Target, ADR251Wp: MGLLTITKKQKAKDKELRCLVLGLDNSGKTTIVYRLLHPEGDLPPVTPTIGFQIHTLTIEPYNLQLWDIGGQSTLRPFWENYFDSTDLLLWCVDAAAASRVAENHRELYTLLTERDRLGLQCAIVVLLNKVDLLPSPAAVEPLAESIRSTLAAAGSQCHVTIMPCSALSGSGLASLPQHLRRIYSNE

Starting minibinder: LPIRDLPDEERKREYARILKRYGVISQSDGPENFSLRELEEVVELAESFIAHFEREPAELRAQ

The predicted pose of the binder on its target:
């Protein structure tokens, strides 16, 4: 266990988490972040940025610093810049975009296999967004299983949680605090 | 004076001002919400984005 690993363990003990929010363009990634910041009511308009935003958010008992980096193909090279300091990866997926499933899995696989960027201490929460557009709740399970297969093929040793949700309605996102407590509990 | 040569508290204020202009942090955020190291990391990333697009920051703020 190296010095960096001890520092990350101390950060989790102090309940401070750096979270990287990634996913393809149009996955609803920024809408998810805004819904987390504004659990009830209408979402505020998206503020223009140069391609990323940093937010602070308390999900009790944790204080999260969210790094929401753009998902367009030209921005994906920036995804790897800060992995060494990342405690949590939120990977956002448009569950209704069947035509983009291969692209989603390729980019996730590439992210996890190019260099050893996500340490054994990084947790992954996969947010299967837009499930309100699916014909039934069961329709999400083939996608969830294919994501688990992709993570296994990448050799990921990270703790993984898969969460169906709808950022527009907020459905499913209320379970995120319980998942974080499960991931980072030191019992 | 280059920002990197300013005292720490002035550097934090200048970095926060730049990040607000780029829309990277909220207008309600103050420099006290971040460490100097965090602000430097985020500014470095923001400059990389600007260099990548080769555009003025105001143009990158479009909806």
């Amino acid at each position: 266990m190296g010095l960096l690993t001890i520092t990350k363990k101390q950060k989790a003990k102090d309940k401070e988490l750096r979270c990287l929010v990634l996913g393809l363009d149009n996955s609803g990634k920024t809408t998810i972040v805004y819904r987390l910041l504004h659990p009830e009511g209408d979402l505020p308009p998206v503020t223009p940025t140069i391609g990323f935003q940093i937010h602070t958010l308390t999900i009790e008992p944790y204080n999260l610093q969210l790094w929401d980096i753009g998902g367009q193909s030209t921005l994906r090279p920036f995804w790897e810049n800060y992995f060494d300091s990342t405690d949590l990866l939120l990977w956002c997926v448009d569950a209704a975009a069947a035509s983009r499933v291969a692209e989603n899995h390729r980019e996730l696989y590439t992210l996890l296999t190019e260099r050893d960027r996500l340490g054994l201490q990084c947790a992954i929460v996969v947010l299967l967004n837009k499930v309100d557009l699916l014909p039934s709740p069961a329709a999400v399970e083939p996608l969830a299983e294919s994501i688990r297969s992709t993570l296994a093929a990448a050799g990921s040793q990270c703790h993984v949680t898969i969460m169906p949700c709808s950022a527009l309605s907020g459905s499913g996102l209320a379970s995120l605090p319980q998942h974080l407590r499960r991931i980072y509990s030191n019992e | 004076l280059p920002i990197r040569d300013l005292p720490d508290e002035e550097r934090k204020r200048e970095y926060a001002r730049i990040l607000k202009r780029y829309g990277v942090i909220s207008q309600s955020d103050g420099p006290e919400n971040f460490s100097l190291r965090e602000l430097e990391e985020v500014v470095e990333l923001a400059e990389s984005f600007i260099a990548h697009f080769e555009r003025e920051p105001a143009e990158l703020r479009a909806q």

All structures and binding effects here, however plausible, are computed predictions rather than measurements.

## Design 1

After Ala46→Ile and His52→Ile, the binder shows a large predicted loss in affinity relative to the starting baseline. In the baseline, both residues sit on helix 2: Ala46 rests against target Phe52, while His52 contacts target Thr74 and Phe78 and hydrogen-bonds to the Thr74 backbone. The variant cannot be placed reliably on the target, leaving each mutation's share unclear.

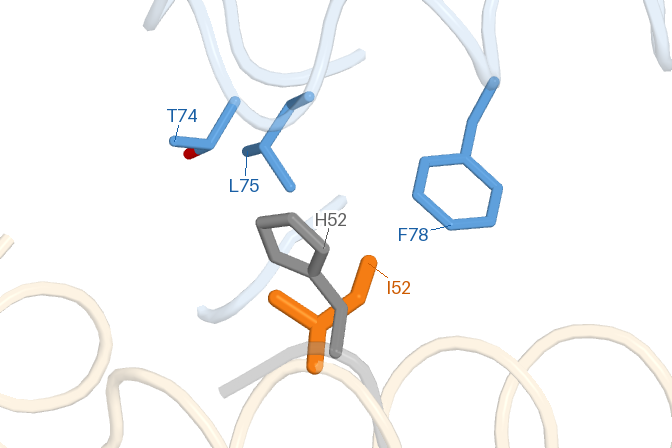
His52→Ile, with the old side chain gray, the new one orange, and target Thr74, Leu75 and Phe78 blue. These views use one predicted model apiece and draw its polar contacts as dashes; only those that persist from model to model count as bonds in the text.

## Design 2

Predicted affinity after Glu38→Pro and Leu60→Ala stands far below the baseline's. On helix 2, Glu38 hydrogen-bonds to target Gln65, whereas Leu60 has no lasting target contact. No dependable bound structure emerges. Proline cannot supply that side-chain bond and may distort the helix.

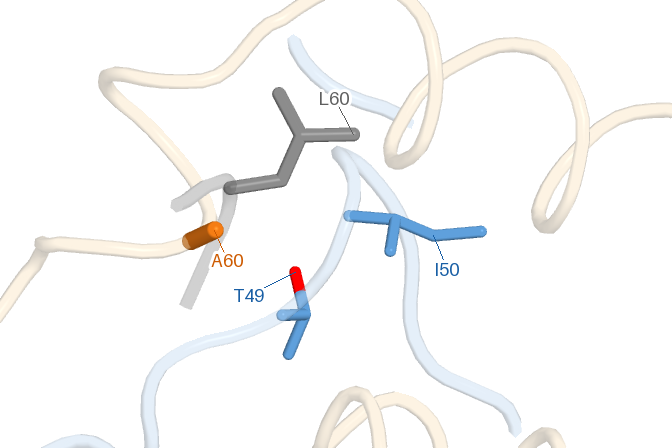
Leu60→Ala, overlaid on the baseline pose, with target Thr49 and Ile50.

## Design 3

For binding the target, Glu38→Lys and Leu45→Tyr are expected to make the binder far inferior to the baseline. The first reverses a charge beside target Gln65. The second, also on helix 2, replaces a leucine nestled among target Phe52, Trp67 and Tyr82. Tyrosine may fit poorly between these rings, though the variant's placement is too uncertain to tell.

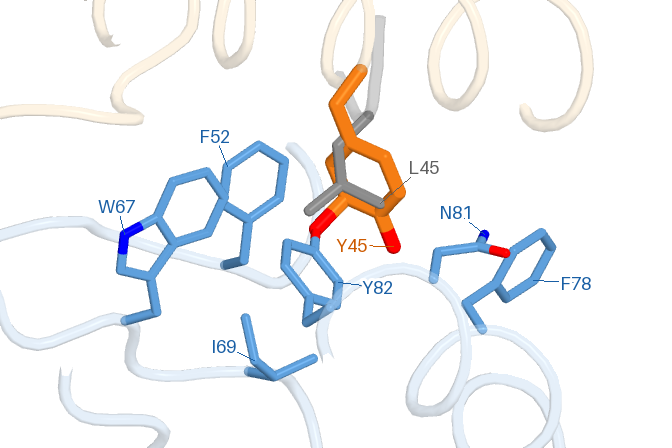
Leu45→Tyr with target Phe52, Trp67 and Tyr82.

## Design 4

Mutations: Gly23→Gln and His52→Asn. Predicted verdict: strongly destabilizing for binding. The binder's loop residue Gly23 hydrogen-bonds through its backbone to target Gln53, and His52 lies against target Thr74 and Phe78. Losing glycine's flexibility or histidine's ring could matter, but there is no trustworthy complex to inspect.

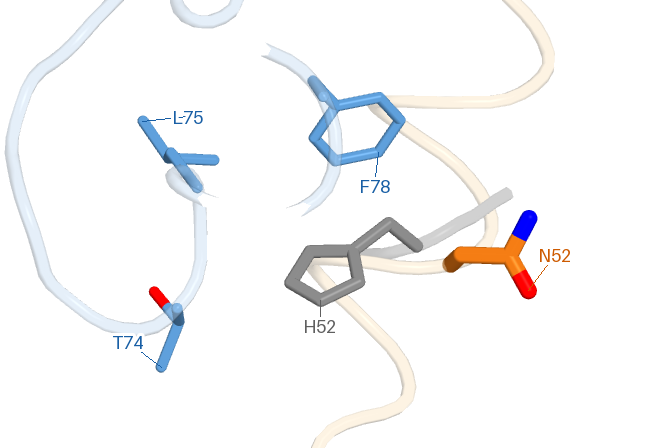
His52→Asn, overlaid on the baseline pose, with target Thr74, Leu75 and Phe78.

## Design 5

The computed binding outcome for Glu41→Lys and Phe49→Ala, against the baseline, is a loss. On helix 2, position 41 trades a salt bridge with target Arg18 for one with target Asp84. Phe49 covers target Ile50, Gly51, Phe52, Leu75 and Phe78, whereas alanine only grazes Ile50 and Phe52. Binder Tyr22 also loses target Ile50. Uncovering this hydrophobic patch probably outweighs the packing gained elsewhere.

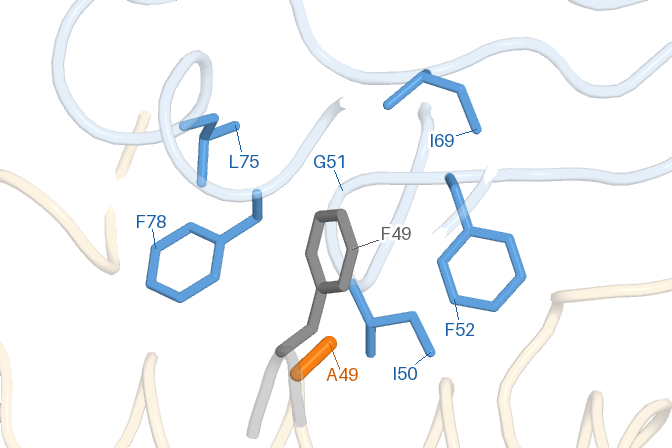
Phe49→Ala with target Ile50, Phe52, Leu75 and Phe78.

## Design 6

With Glu38→Thr and Ala62→Tyr in place, the binder is predicted to hold the target more tightly. Threonine keeps the hydrogen bond to target Gln65 using a shorter, uncharged side chain, which may cost less to immobilize. Position 62, at the end of helix 2, has no consistent target contact either way. The contacts leave the gain unexplained. Both mutations enter the baseline.

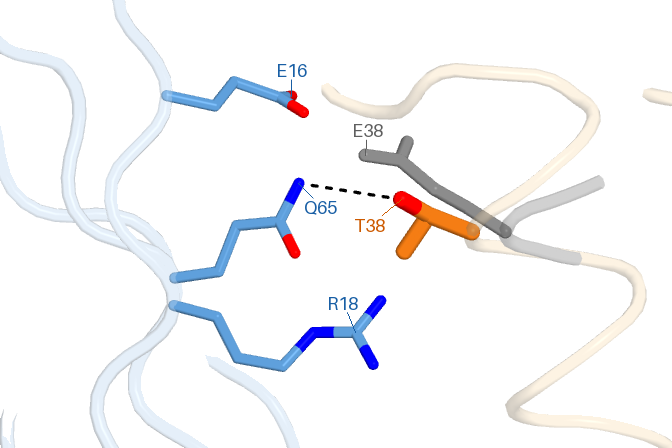
Glu38→Thr with target Glu16, Arg18 and Gln65.

## Design 7

After Tyr22→Gln and Phe49→His, modelled affinity shows a large drop from the new baseline. On helix 1, position 22 gives up its packing and backbone hydrogen bond with target Ile50. His49 retains target Gly51 and Phe78 but loses Ile50, Phe52 and Leu75, and the binder shifts. Both polar replacements seem ill suited to this nonpolar surface.

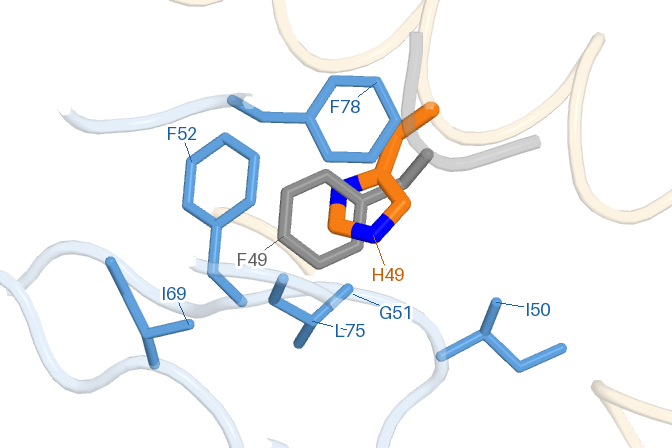
Phe49→His with target Ile50, Gly51, Phe52 and Phe78.

## Design 8

Computed affinity after Ser48→Ile and His52→Ile stands below the baseline's. Both helix 2 isoleucines lean on target Phe78, which His52 already contacts and Ser48 only brushes. However, binder Phe49 loses that ring, and backbone hydrogen bonds to target Thr49 and Ile50 disappear, although binder Asp29 gains a bond to target Thr56. The branched side chains may displace better packing.

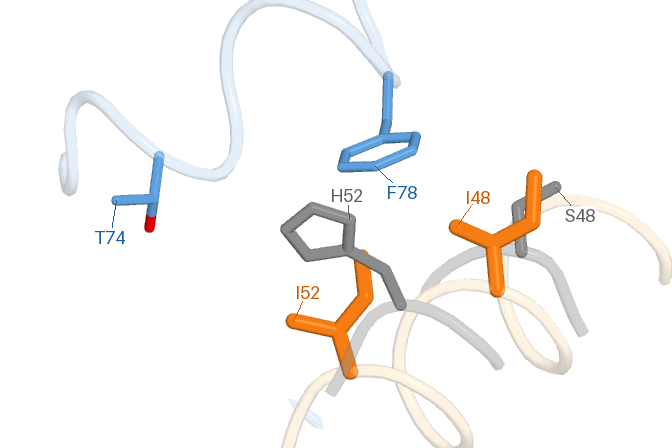
Ser48→Ile and His52→Ile with target Thr74 and Phe78.

## Design 9

In predicted binding, Leu45→Arg and Phe53→Leu leave the design inferior to the baseline. Arg45 keeps target Trp67 and Tyr82 but loses Phe52 and Phe78, and brings positive charge near target Arg18. Farther along helix 2, Leu53 lacks phenylalanine's contact with target Leu75. The binder settles differently, plausibly through both repulsion and reduced packing.

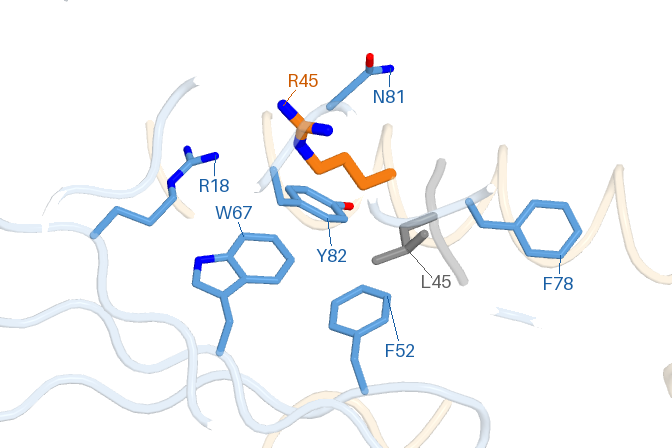
Leu45→Arg with target Arg18, Phe52, Trp67 and Tyr82.

## Design 10

Mutations: Phe49→Val and Arg61→Ser. Computed verdict: strongly destabilizing for binding. In the baseline, Arg61, late in helix 2, shares a backbone hydrogen bond with target Thr49. The variant has no convincing bound arrangement. Valine is probably too short to span target Ile50 to Phe78 as Phe49 does, though serine may also contribute.

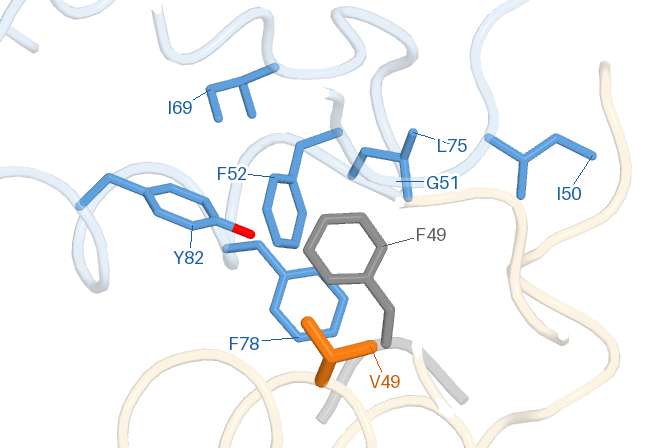
Phe49→Val with target Ile50, Phe52, Leu75 and Phe78.

## Design 11

The predicted binding outcome for Ser48→Lys and Tyr62→Ala, compared with the baseline, is a gain. Where serine merely skims target Phe78, lysine lies against it and hydrogen-bonds to target Asn81. Its long hydrocarbon stem and polar tip seem to suit this pair. Position 62 returns to alanine, still without a stable contact, so lysine is the likelier cause, though untested alone. Both mutations carry forward.

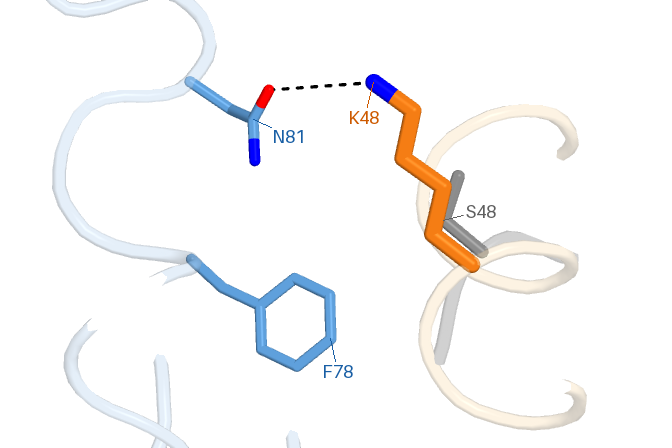
Ser48→Lys with target Phe78 and Asn81.

## Design 12

Once Thr38→Glu and Phe49→Tyr are introduced, the binder is expected to bind far more loosely than the baseline. Glutamate hydrogen-bonds to target Gln65, which Thr38 now only brushes. Tyrosine retains all of Phe49's partners, so the contacts do not explain the loss. Burying a hydroxyl may be costly, and reversing design 6's threonine mutation may also hurt.

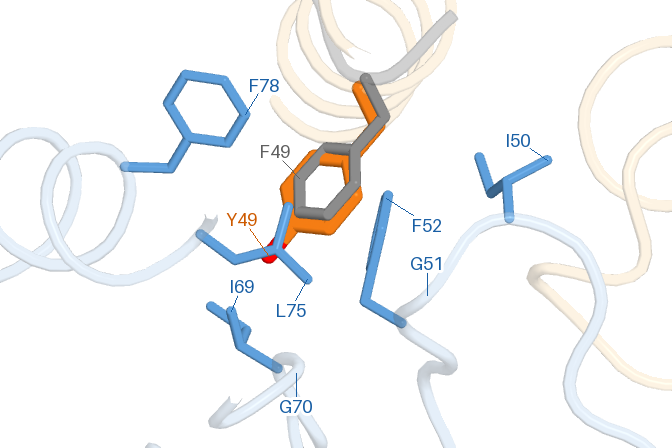
Phe49→Tyr with target Phe52, Ile69, Gly70 and Leu75.

## Design 13

After Lys48→Gln and Phe49→Ser, the binder shows a steep fall in predicted affinity from the baseline. Glutamine stays against target Phe78 but lacks lysine's bond to target Asn81. Small, polar Ser49 scarcely reaches target Ile50, Phe52 and Leu75, probably leaving phenylalanine's site underfilled.

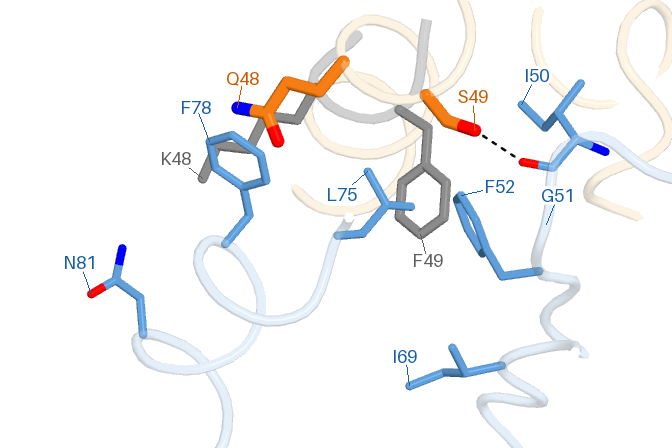
Lys48→Gln and Phe49→Ser with target Ile50, Phe52, Phe78 and Asn81.

## Design 14

Modelled affinity after Tyr22→Ile and Val42→Gly stands above the baseline's. Ile22 keeps hydrophobic contact with target Ile50, without the backbone hydrogen bond. On helix 2, Gly42 gives up most of valine's packing against target Phe52, Ile54 and Trp67. Meanwhile, binder Val24, Thr38 and Glu41 gain packing against target Ile54, Gln65 and Trp67, respectively. Removing valine may let its neighbors settle closer, but neither mutation is tested separately. Both join the baseline.

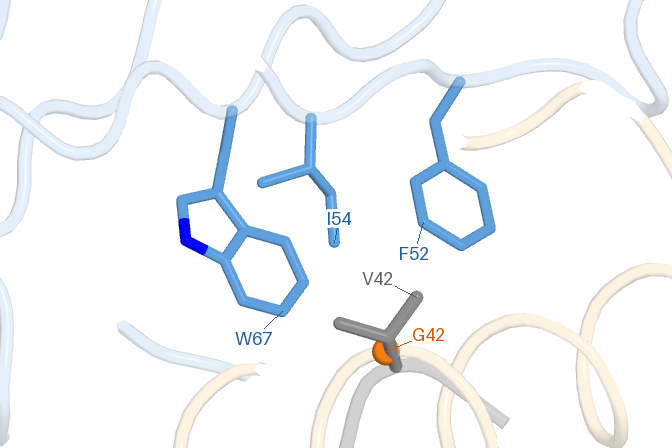
Val42→Gly with target Phe52, Ile54 and Trp67.

## Design 15

Leu45→Trp and Glu56→Ser make the binder inferior to the baseline in computed binding. Tryptophan keeps leucine's contacts with target Phe52, Trp67 and Asn81 and adds Tyr82. However, binder Glu41 loses its hold on that tyrosine, and Thr38 its packing against target Gln65, although binder Phe34 gains target His55. Position 56, on helix 2, has no persistent contact either way. The bulky indole may crowd its neighbors.

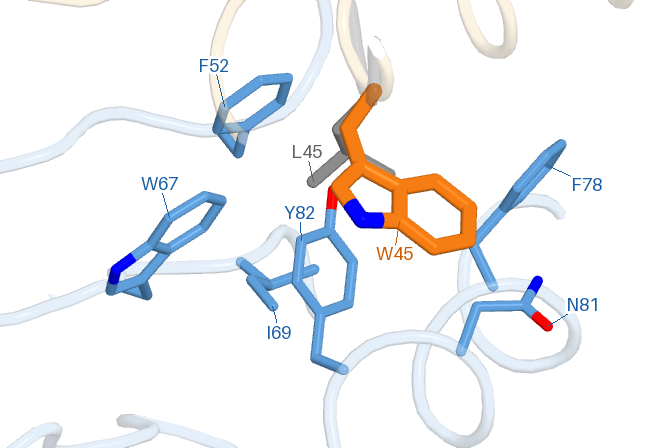
Leu45→Trp with target Phe52, Trp67, Asn81 and Tyr82.

## Design 16

The predicted binding outcome for Glu41→Gln and Ala46→Leu, against the baseline, is about even. Glutamine replaces the salt bridge to target Arg18 with a hydrogen bond, keeping target Trp67 and Tyr82. Leu46 retains target Phe52 and reaches Ile50, which binder Phe53 also gains and Val24 loses. Extra packing may offset weaker charge pairing, or both mutations may be neutral. Neither is kept.

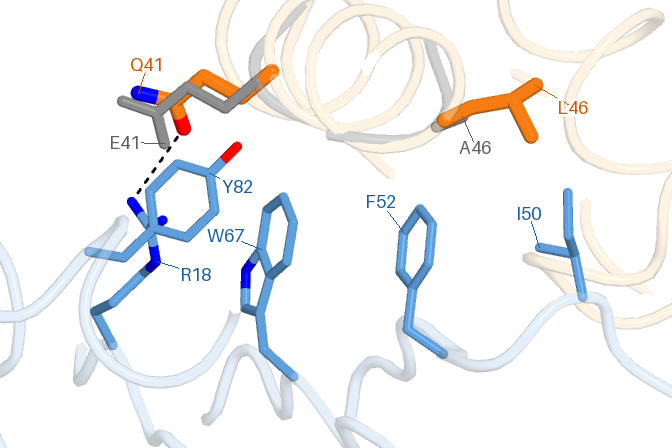
Glu41→Gln and Ala46→Leu with target Arg18, Ile50, Phe52, Trp67 and Tyr82.

## What the predictions favor

Design 14 is the best overall, with predicted binding far better than the start. It carries Tyr22→Ile, Glu38→Thr, Val42→Gly and Ser48→Lys.

Final sequence: LPIRDLPDEERKREYARILKRIGVISQSDGPENFSLRTLEEGVELAEKFIAHFEREPAELRAQ

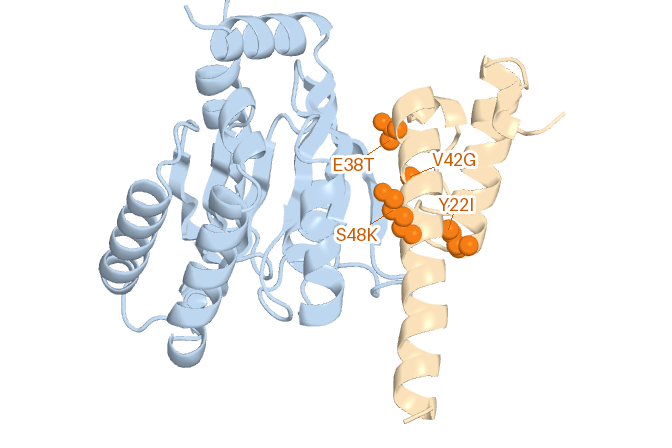
The final complex, with the target pale blue, the binder pale orange, and side chains that differ from the start as orange spheres.

The predictions favor a closely fitted hydrophobic face on binder helix 2. Phe49 spans target Ile50, Gly51, Phe52, Leu75 and Phe78, while Leu45 meets target Phe52 and Trp67. The rings of binder His52 and Phe53 cover target Phe78 and Leu75. Outside this helix, hydrophobic Ile22 and Val24 engage target Ile50, and the backbones of binder Gly23 and Val24 bond to target Gln53 and Ile54.

Around this core, the favored polar residues are threonine at 38 for target Gln65, glutamate or possibly glutamine at 41 for target Arg18, and lysine at 48 for target Asn81. Binder position 42 can be as small as glycine, and 46 accepts alanine or, alongside Gln41, leucine.

The predictions argue against smaller or more polar residues at 49, large aromatics or positive charge at 45, proline at 38, and giving up Gly23 or the rings at 52 and 53. Because every mutation comes paired with another, these preferences remain inferences, with keeping Phe49 and Leu45 among the best supported.